# Side-chain changes in a nanobody designed against an acyl carrier protein

Target, an acyl carrier protein from unclassified Candidatus Omnitrophota: MAAIKTENLEKELRSLIAEIIEVEEEKITLDASFVEDLGMDSMMALEILAAIEKKYKLRVPEEHLTKITNLKQVLNTTKEFLGKK

Starting nanobody (VHH): QVQLVESGGGSVQAGGSLRLSCAASGKLSDIQTYGWFRQAPGKEREGVAALRADSGGTYYADSVKGRFTVSLDNAKNTVYLQMNSLKPEDTALYYCAALGFGKDSSGEDFLKVYWGQGTQVTVSA

Co-folded model of the target and the binder:
């Protein structure tokens, strides 16, 4: 069931985000700001959302782009939409 | 502070082409990305294509890759979406968007999105 994979969700999201932002995974802590601390721009935010939708077969409405700001927010948003599948 | 005006929508037969335009004005210095989104009847708005304002780097949704091309004319501050090999499934209201980051009232980062009013594309079988 999809719920079993949520235990690894943080690790998977950290790796995905690190690849798109082009930073070391170690810099992506739960509260590190993608914009201020890691240099993310708005295209990367779109890329992260799209990658999450593709990887987890989700639809995440674009109003949730505002939440692509740190790993904690991305994790919580992804959990929310996985729970709705 | 940022205004976006789309044009170029219309009706075409399947297999046809259209080019959408989005004229941007106002305080554009904060804008990092221009994007095209679309909303078909009864569906949520979805991303179609995007372009980095500074580098010209692009992104495309899988459903439009190879058929649509996004571009920017910096001199005119106009974003284009060239749509080729159109299908009935491409029928939607197409929106131009401009994206950048701001701070909310709590000082936290948020993605700022400006929208145009949309231009209708209708593709008949």

The site comprised the target's loop residues M40 and D41, the helical stretch from S42 to K54, and flanking patches around V35/E36 and E62/L65. In the starting design, the nanobody's CDR1 met target D41, S42 and M43, while CDR2 lay against D41 and M43. CDR3 spanned target V35 to L65, and framework residues reached target K54 and E62.

Every structure and binding outcome described here was computed, and none was measured. Residues are numbered sequentially along each chain, without an antibody numbering scheme. Changes always refer to the nanobody, and each mutant was built on and compared with the baseline, the best design up to that point.

## The E36 edge and the CDR1 and CDR2 periphery

K103->Q, in CDR3, caused a large decrease in predicted affinity. The lysine had formed a salt bridge with target E36, and the mutant could not be placed reliably on the target. Glutamine is long and polar but uncharged, which suggested that the positive charge helped to seat the loop at this acidic edge.

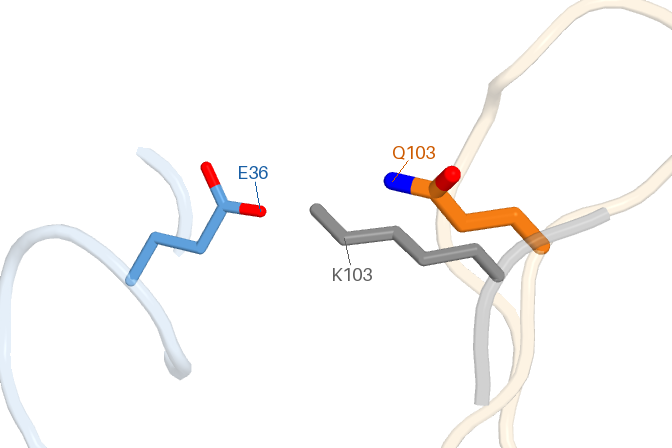
K103->Q beside target E36, with the old side chain in gray, the new one in orange and the target in blue. Dashes in these pictures mark polar contacts in a single prediction; the discussion ignores those that don't recur across predictions.

With Y34->F + D54->K, predicted affinity increased, and this mutant became the baseline. Neither position, in CDR1 and CDR2 respectively, touched the target consistently before or after, so contacts did not explain the gain. Replacing aspartate with lysine may have suited the acidic target at longer range, but its effect could not be separated from the loss of the tyrosine hydroxyl.

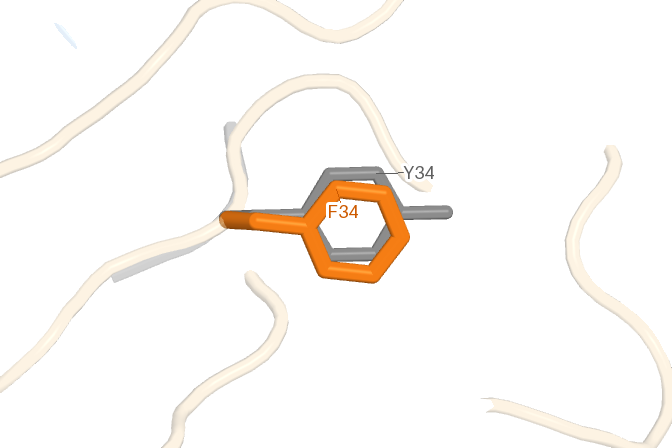
Y34->F, with no target residue near enough to be drawn.

A53->S left predicted affinity essentially unchanged and was not kept. Neither side chain at this CDR2 position made a lasting contact, so the added hydroxyl had no evident partner on the target.

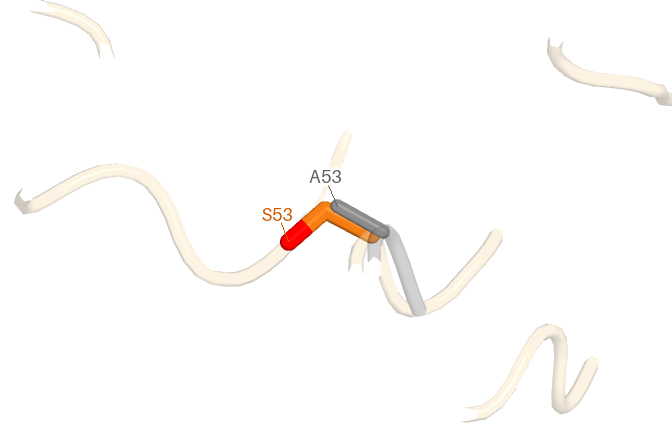
A53->S, with no target residue within drawing range.

## The S42 and V35 surfaces

Q32->S, in CDR1, decreased predicted affinity sharply. Glutamine had rested against target S42 and hydrogen-bonded to both its side chain and its backbone. Serine kept the side-chain bond but lost the backbone bond and the packing, probably because it was too small to engage the whole residue.

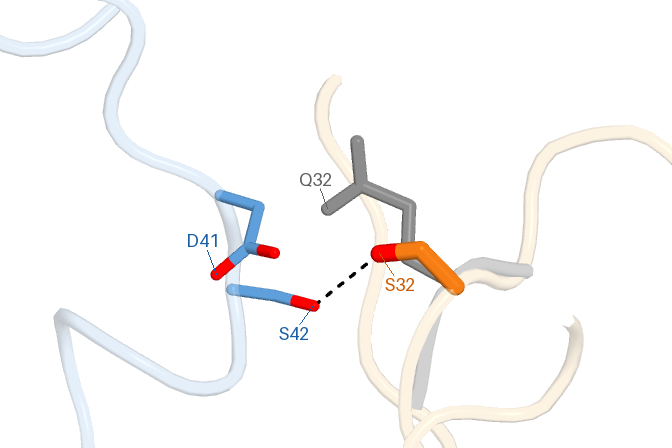
Q32->S with target D41 and S42.

Q32->R likewise produced a steep decrease in predicted affinity. The glutamine's hydrogen bonds and packing at target S42 gave way to a complex with no dependable binding mode. Although target D41 offered a negative charge nearby, arginine may have been too bulky, and its side chain cannot accept hydrogen bonds as an amide can.

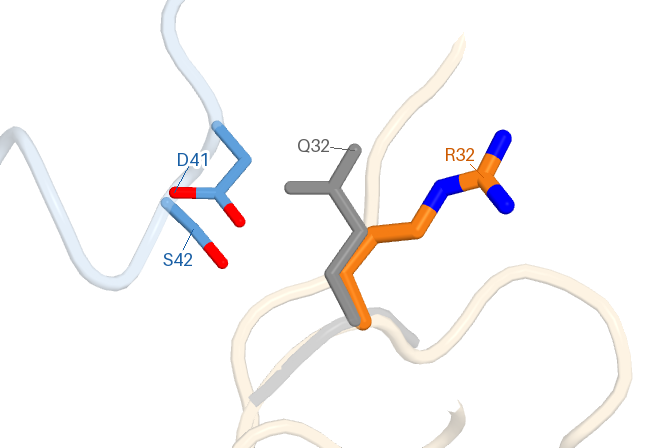
Q32->R laid onto the earlier design's pose, with target D41 and S42.

For Q32->Y + D109->A, predicted affinity decreased greatly, and the nanobody's position became uncertain. The aromatic ring replaced the amide bonded to target S42, while alanine removed a CDR3 aspartate that had lain against target V35 and close to the like-charged E36. The preceding mutants made position 32 a plausible cause, but alanine was never assessed alone.

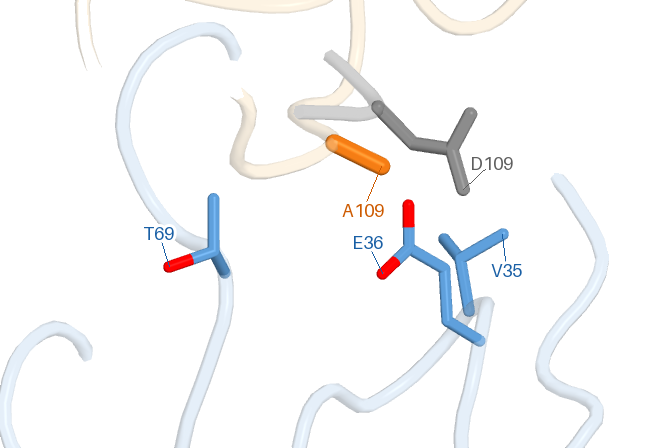
D109->A with target V35, E36 and T69.

D109->P increased predicted affinity and was carried forward. Aspartate had touched target V35 while holding a negative charge near E36, whereas proline fitted against both residues without a charge. Relief of repulsion, and perhaps a stiffer CDR3, could account for the gain. Nanobody L99 also gained contact with target S42, although nanobody E108 now lay near E36, so some repulsion probably remained.

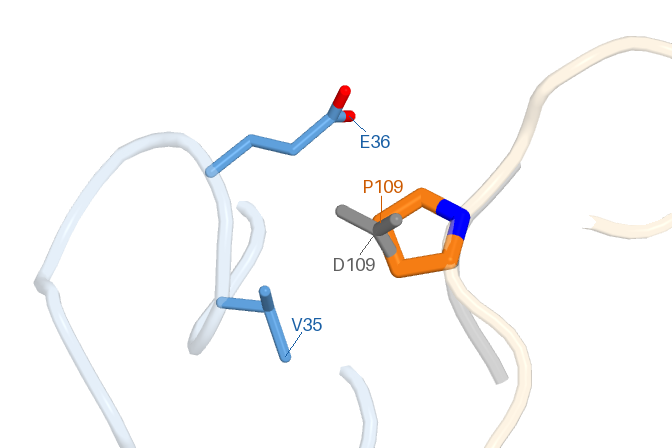
D109->P with target V35 and E36.

Predicted affinity decreased with Q32->N. In this baseline, glutamine lay against target D41 and S42 and bonded to the serine's side chain and backbone. Asparagine retained only the bond to the side chain. The same amide on an arm shorter by a methylene apparently could not reproduce the fit.

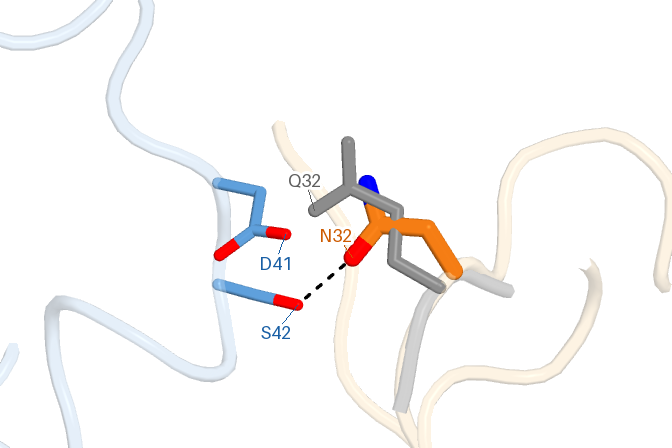
Q32->N with target D41 and S42.

## CDR3 and the M43 helix

G57->S + L99->M + P109->D + K112->P gave a large decrease in predicted affinity. Methionine 99 kept the leucine's contact with target L46 but not with S42. Aspartate 109 bonded to target S33 and touched T69, but gave up the packing on V35 and E36 and returned a negative charge to that edge. Position 57 still only grazed target M43, and position 112 had no steady contact.

Elsewhere, nanobody L111 reached target T66, but Q32 lost its packing on target S42 and F101 lost its packing on D41 and S42. This loosening of the centre may have outweighed the new peripheral contacts, though no single change could be held responsible.

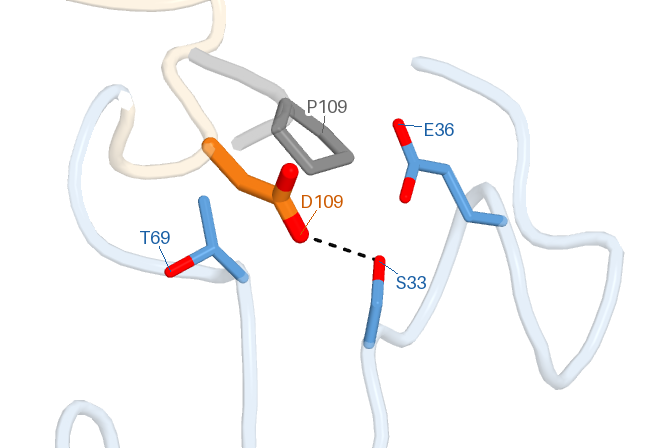
P109->D with target S33, E36 and T69, the old binder laid onto the new pose.

T33->S + E108->S + P109->R + L111->N also decreased predicted affinity greatly, leaving no trustworthy model of the complex. Threonine 33 had hydrogen-bonded to target S42 and the M43 backbone and leaned on M43, while leucine 111 had covered target S42 and L65. Nonpolar surface was lost at both positions, and arginine replaced the proline lying on target V35 and E36. Any benefit from removing the E108 charge near target E36 was hidden in the combination.

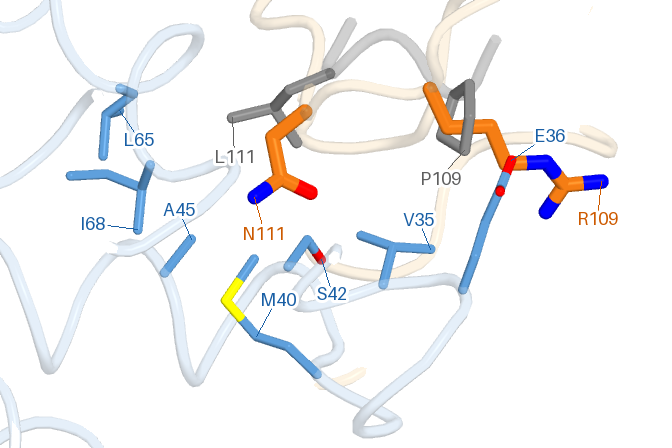
L111->N and P109->R with target residues including V35, E36, S42 and L65.

G102->K made no appreciable difference to predicted affinity, and the baseline stood. Neither residue engaged the target steadily, and nanobody L99 lost its contact with target S42. Adding a positive charge to CDR3 was therefore not sufficient in itself, perhaps because this lysine found no acidic partner.

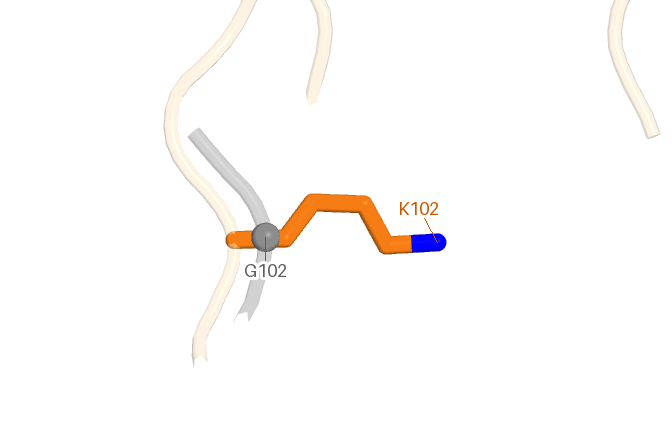
G102->K, with no target residue close enough to appear.

With T33->Y + L51->P + L99->V + P109->K, predicted affinity decreased steeply and no reliable placement emerged. Tyrosine put a large ring where threonine had bonded to target S42 and M43, and valine shortened the side chain that had reached target S42 and L46. Lysine replaced the proline at target V35 and E36. Leucine 51 had only brushed target M43, but proline there may have disturbed the strand entering CDR2. These effects could not be disentangled.

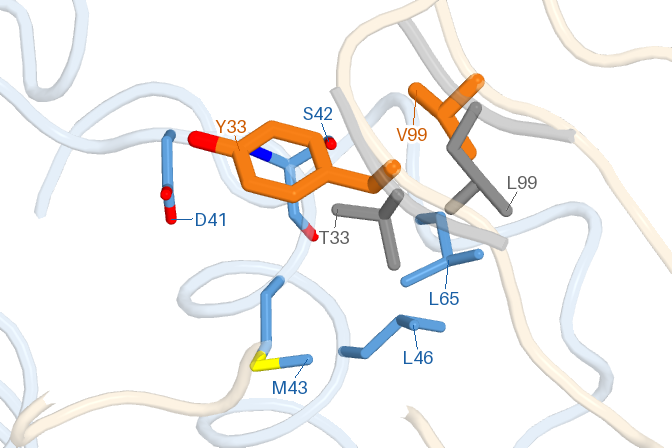
T33->Y and L99->V laid onto the earlier design's pose, with target D41, S42, M43, L46 and L65.

T33->G + P109->E led to another large decrease in predicted affinity, again without a credible binding mode. Glycine removed the side chain that had engaged target S42 and M43. Glutamate placed a negative charge where proline had rested on target V35 and E36. Either change could have contributed.

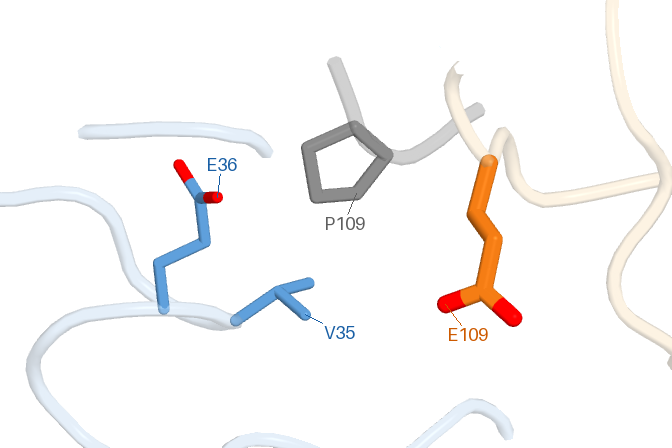
P109->E laid onto the earlier design's pose, with target V35 and E36.

G100->A + P109->R decreased predicted affinity. Arginine preserved the packing on target V35 and E36 and added a salt bridge to E36, from which nanobody E108 was now clear. However, alanine lacked the glycine's faint contact with target S42, and nanobody Q32 lost its packing on target D41. Losing both a glycine and a proline may have reshaped CDR3 at a cost the salt bridge did not repay.

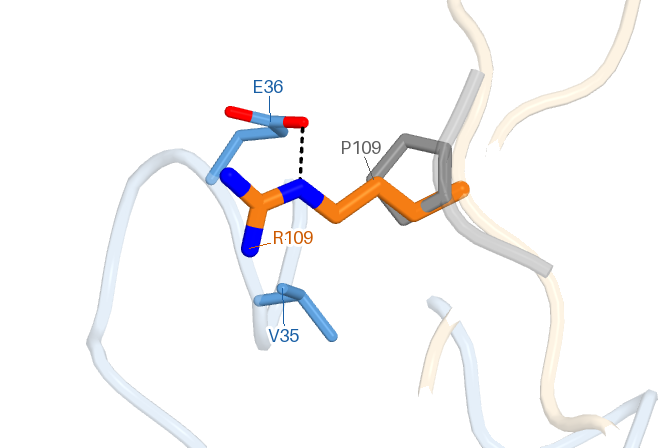
P109->R with target V35 and E36.

Q32->D + T33->L also brought a decrease in predicted affinity. Aspartate kept the glutamine's hydrogen bonds and packing at target S42, but lost contact with D41, whose charge it shared. Leucine lay against target S42, M43 and L46 but lacked the threonine's hydrogen bonds, and nanobody W115 lost contact with target E62. Broader nonpolar packing apparently did not offset these losses, although neither change was isolated.

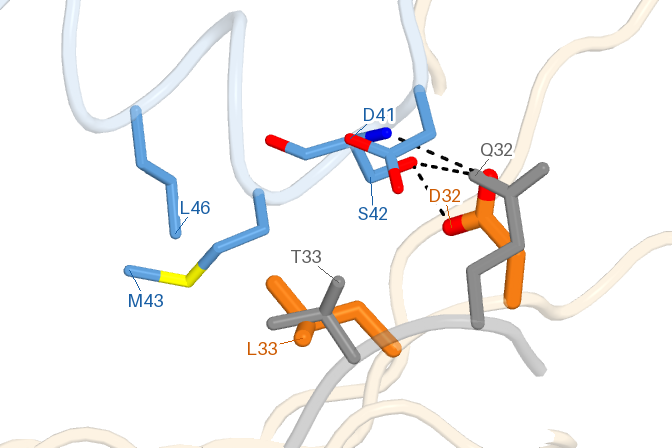
T33->L and Q32->D with target D41, S42, M43 and L46.

For A53->P + S55->T + G57->S + S106->Y, predicted affinity increased, and the changes were retained together. Positions 53, 55 and 106 had no steady target contact before or after, and position 57 remained at the fringe of target M43. Nanobody L99 exchanged its packing on target S42 for a hydrogen bond from its own backbone, while nanobody Y59 moved off target M43. An indirect effect on loop shape was plausible, but the contacts did not identify the responsible change.

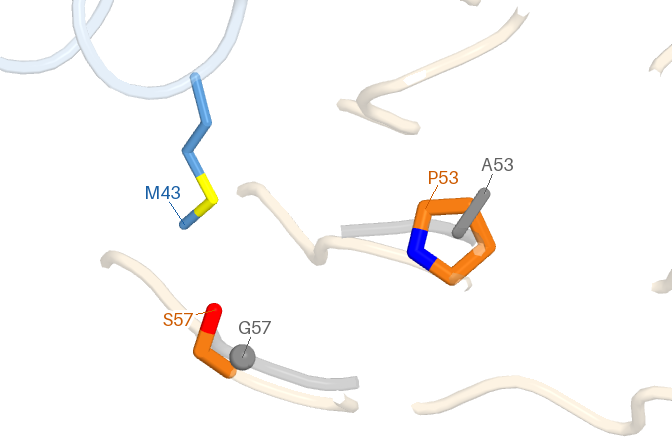
G57->S and A53->P with target M43.

## The whole interface

The best design overall carried Y34->F + A53->P + D54->K + S55->T + G57->S + S106->Y + D109->P. Its interface was modelled with confidence, and its predicted affinity had increased greatly over that of the starting nanobody.

Final nanobody: QVQLVESGGGSVQAGGSLRLSCAASGKLSDIQTFGWFRQAPGKEREGVAALRPKTGSTYYADSVKGRFTVSLDNAKNTVYLQMNSLKPEDTALYYCAALGFGKDSYGEPFLKVYWGQGTQVTVSA

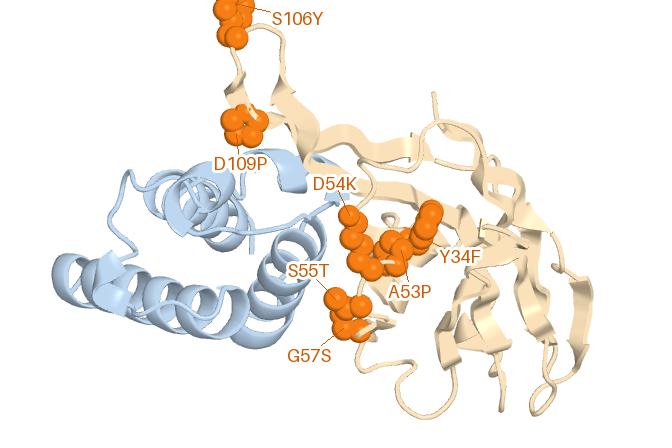
The whole final complex, with the target in pale blue, the nanobody in pale orange and side chains that differ from the start as orange spheres.

The predictions favored precise polar contacts at target D41, S42 and M43. Nanobody position 32 was best served by the reach and neutral amide of glutamine. Threonine 33 supplied hydrogen bonding and compact packing, although it was only ever replaced alongside other changes.

Around this centre, the favored design placed nonpolar side chains: F101 on target V35 and M40 to S42, L99 and F37 on target L46, and L111 on target L65. Nanobody Y59 lay on target E47 and A50, and W115 on target E62. Salt bridges joined nanobody R52, R45 and D62 to target D41, E62 and K54, respectively. Most of these positions were never varied, so their importance was inferred from the model.

At target V35 and E36, the predictions favored uncharged proline over aspartate at nanobody position 109. They also favored lysine over glutamine at 103, though its initial salt bridge was not among the final contacts. They argued against replacing Q32, putting an acid at 109, or accepting a new peripheral contact at the expense of the fit around target D41 and S42.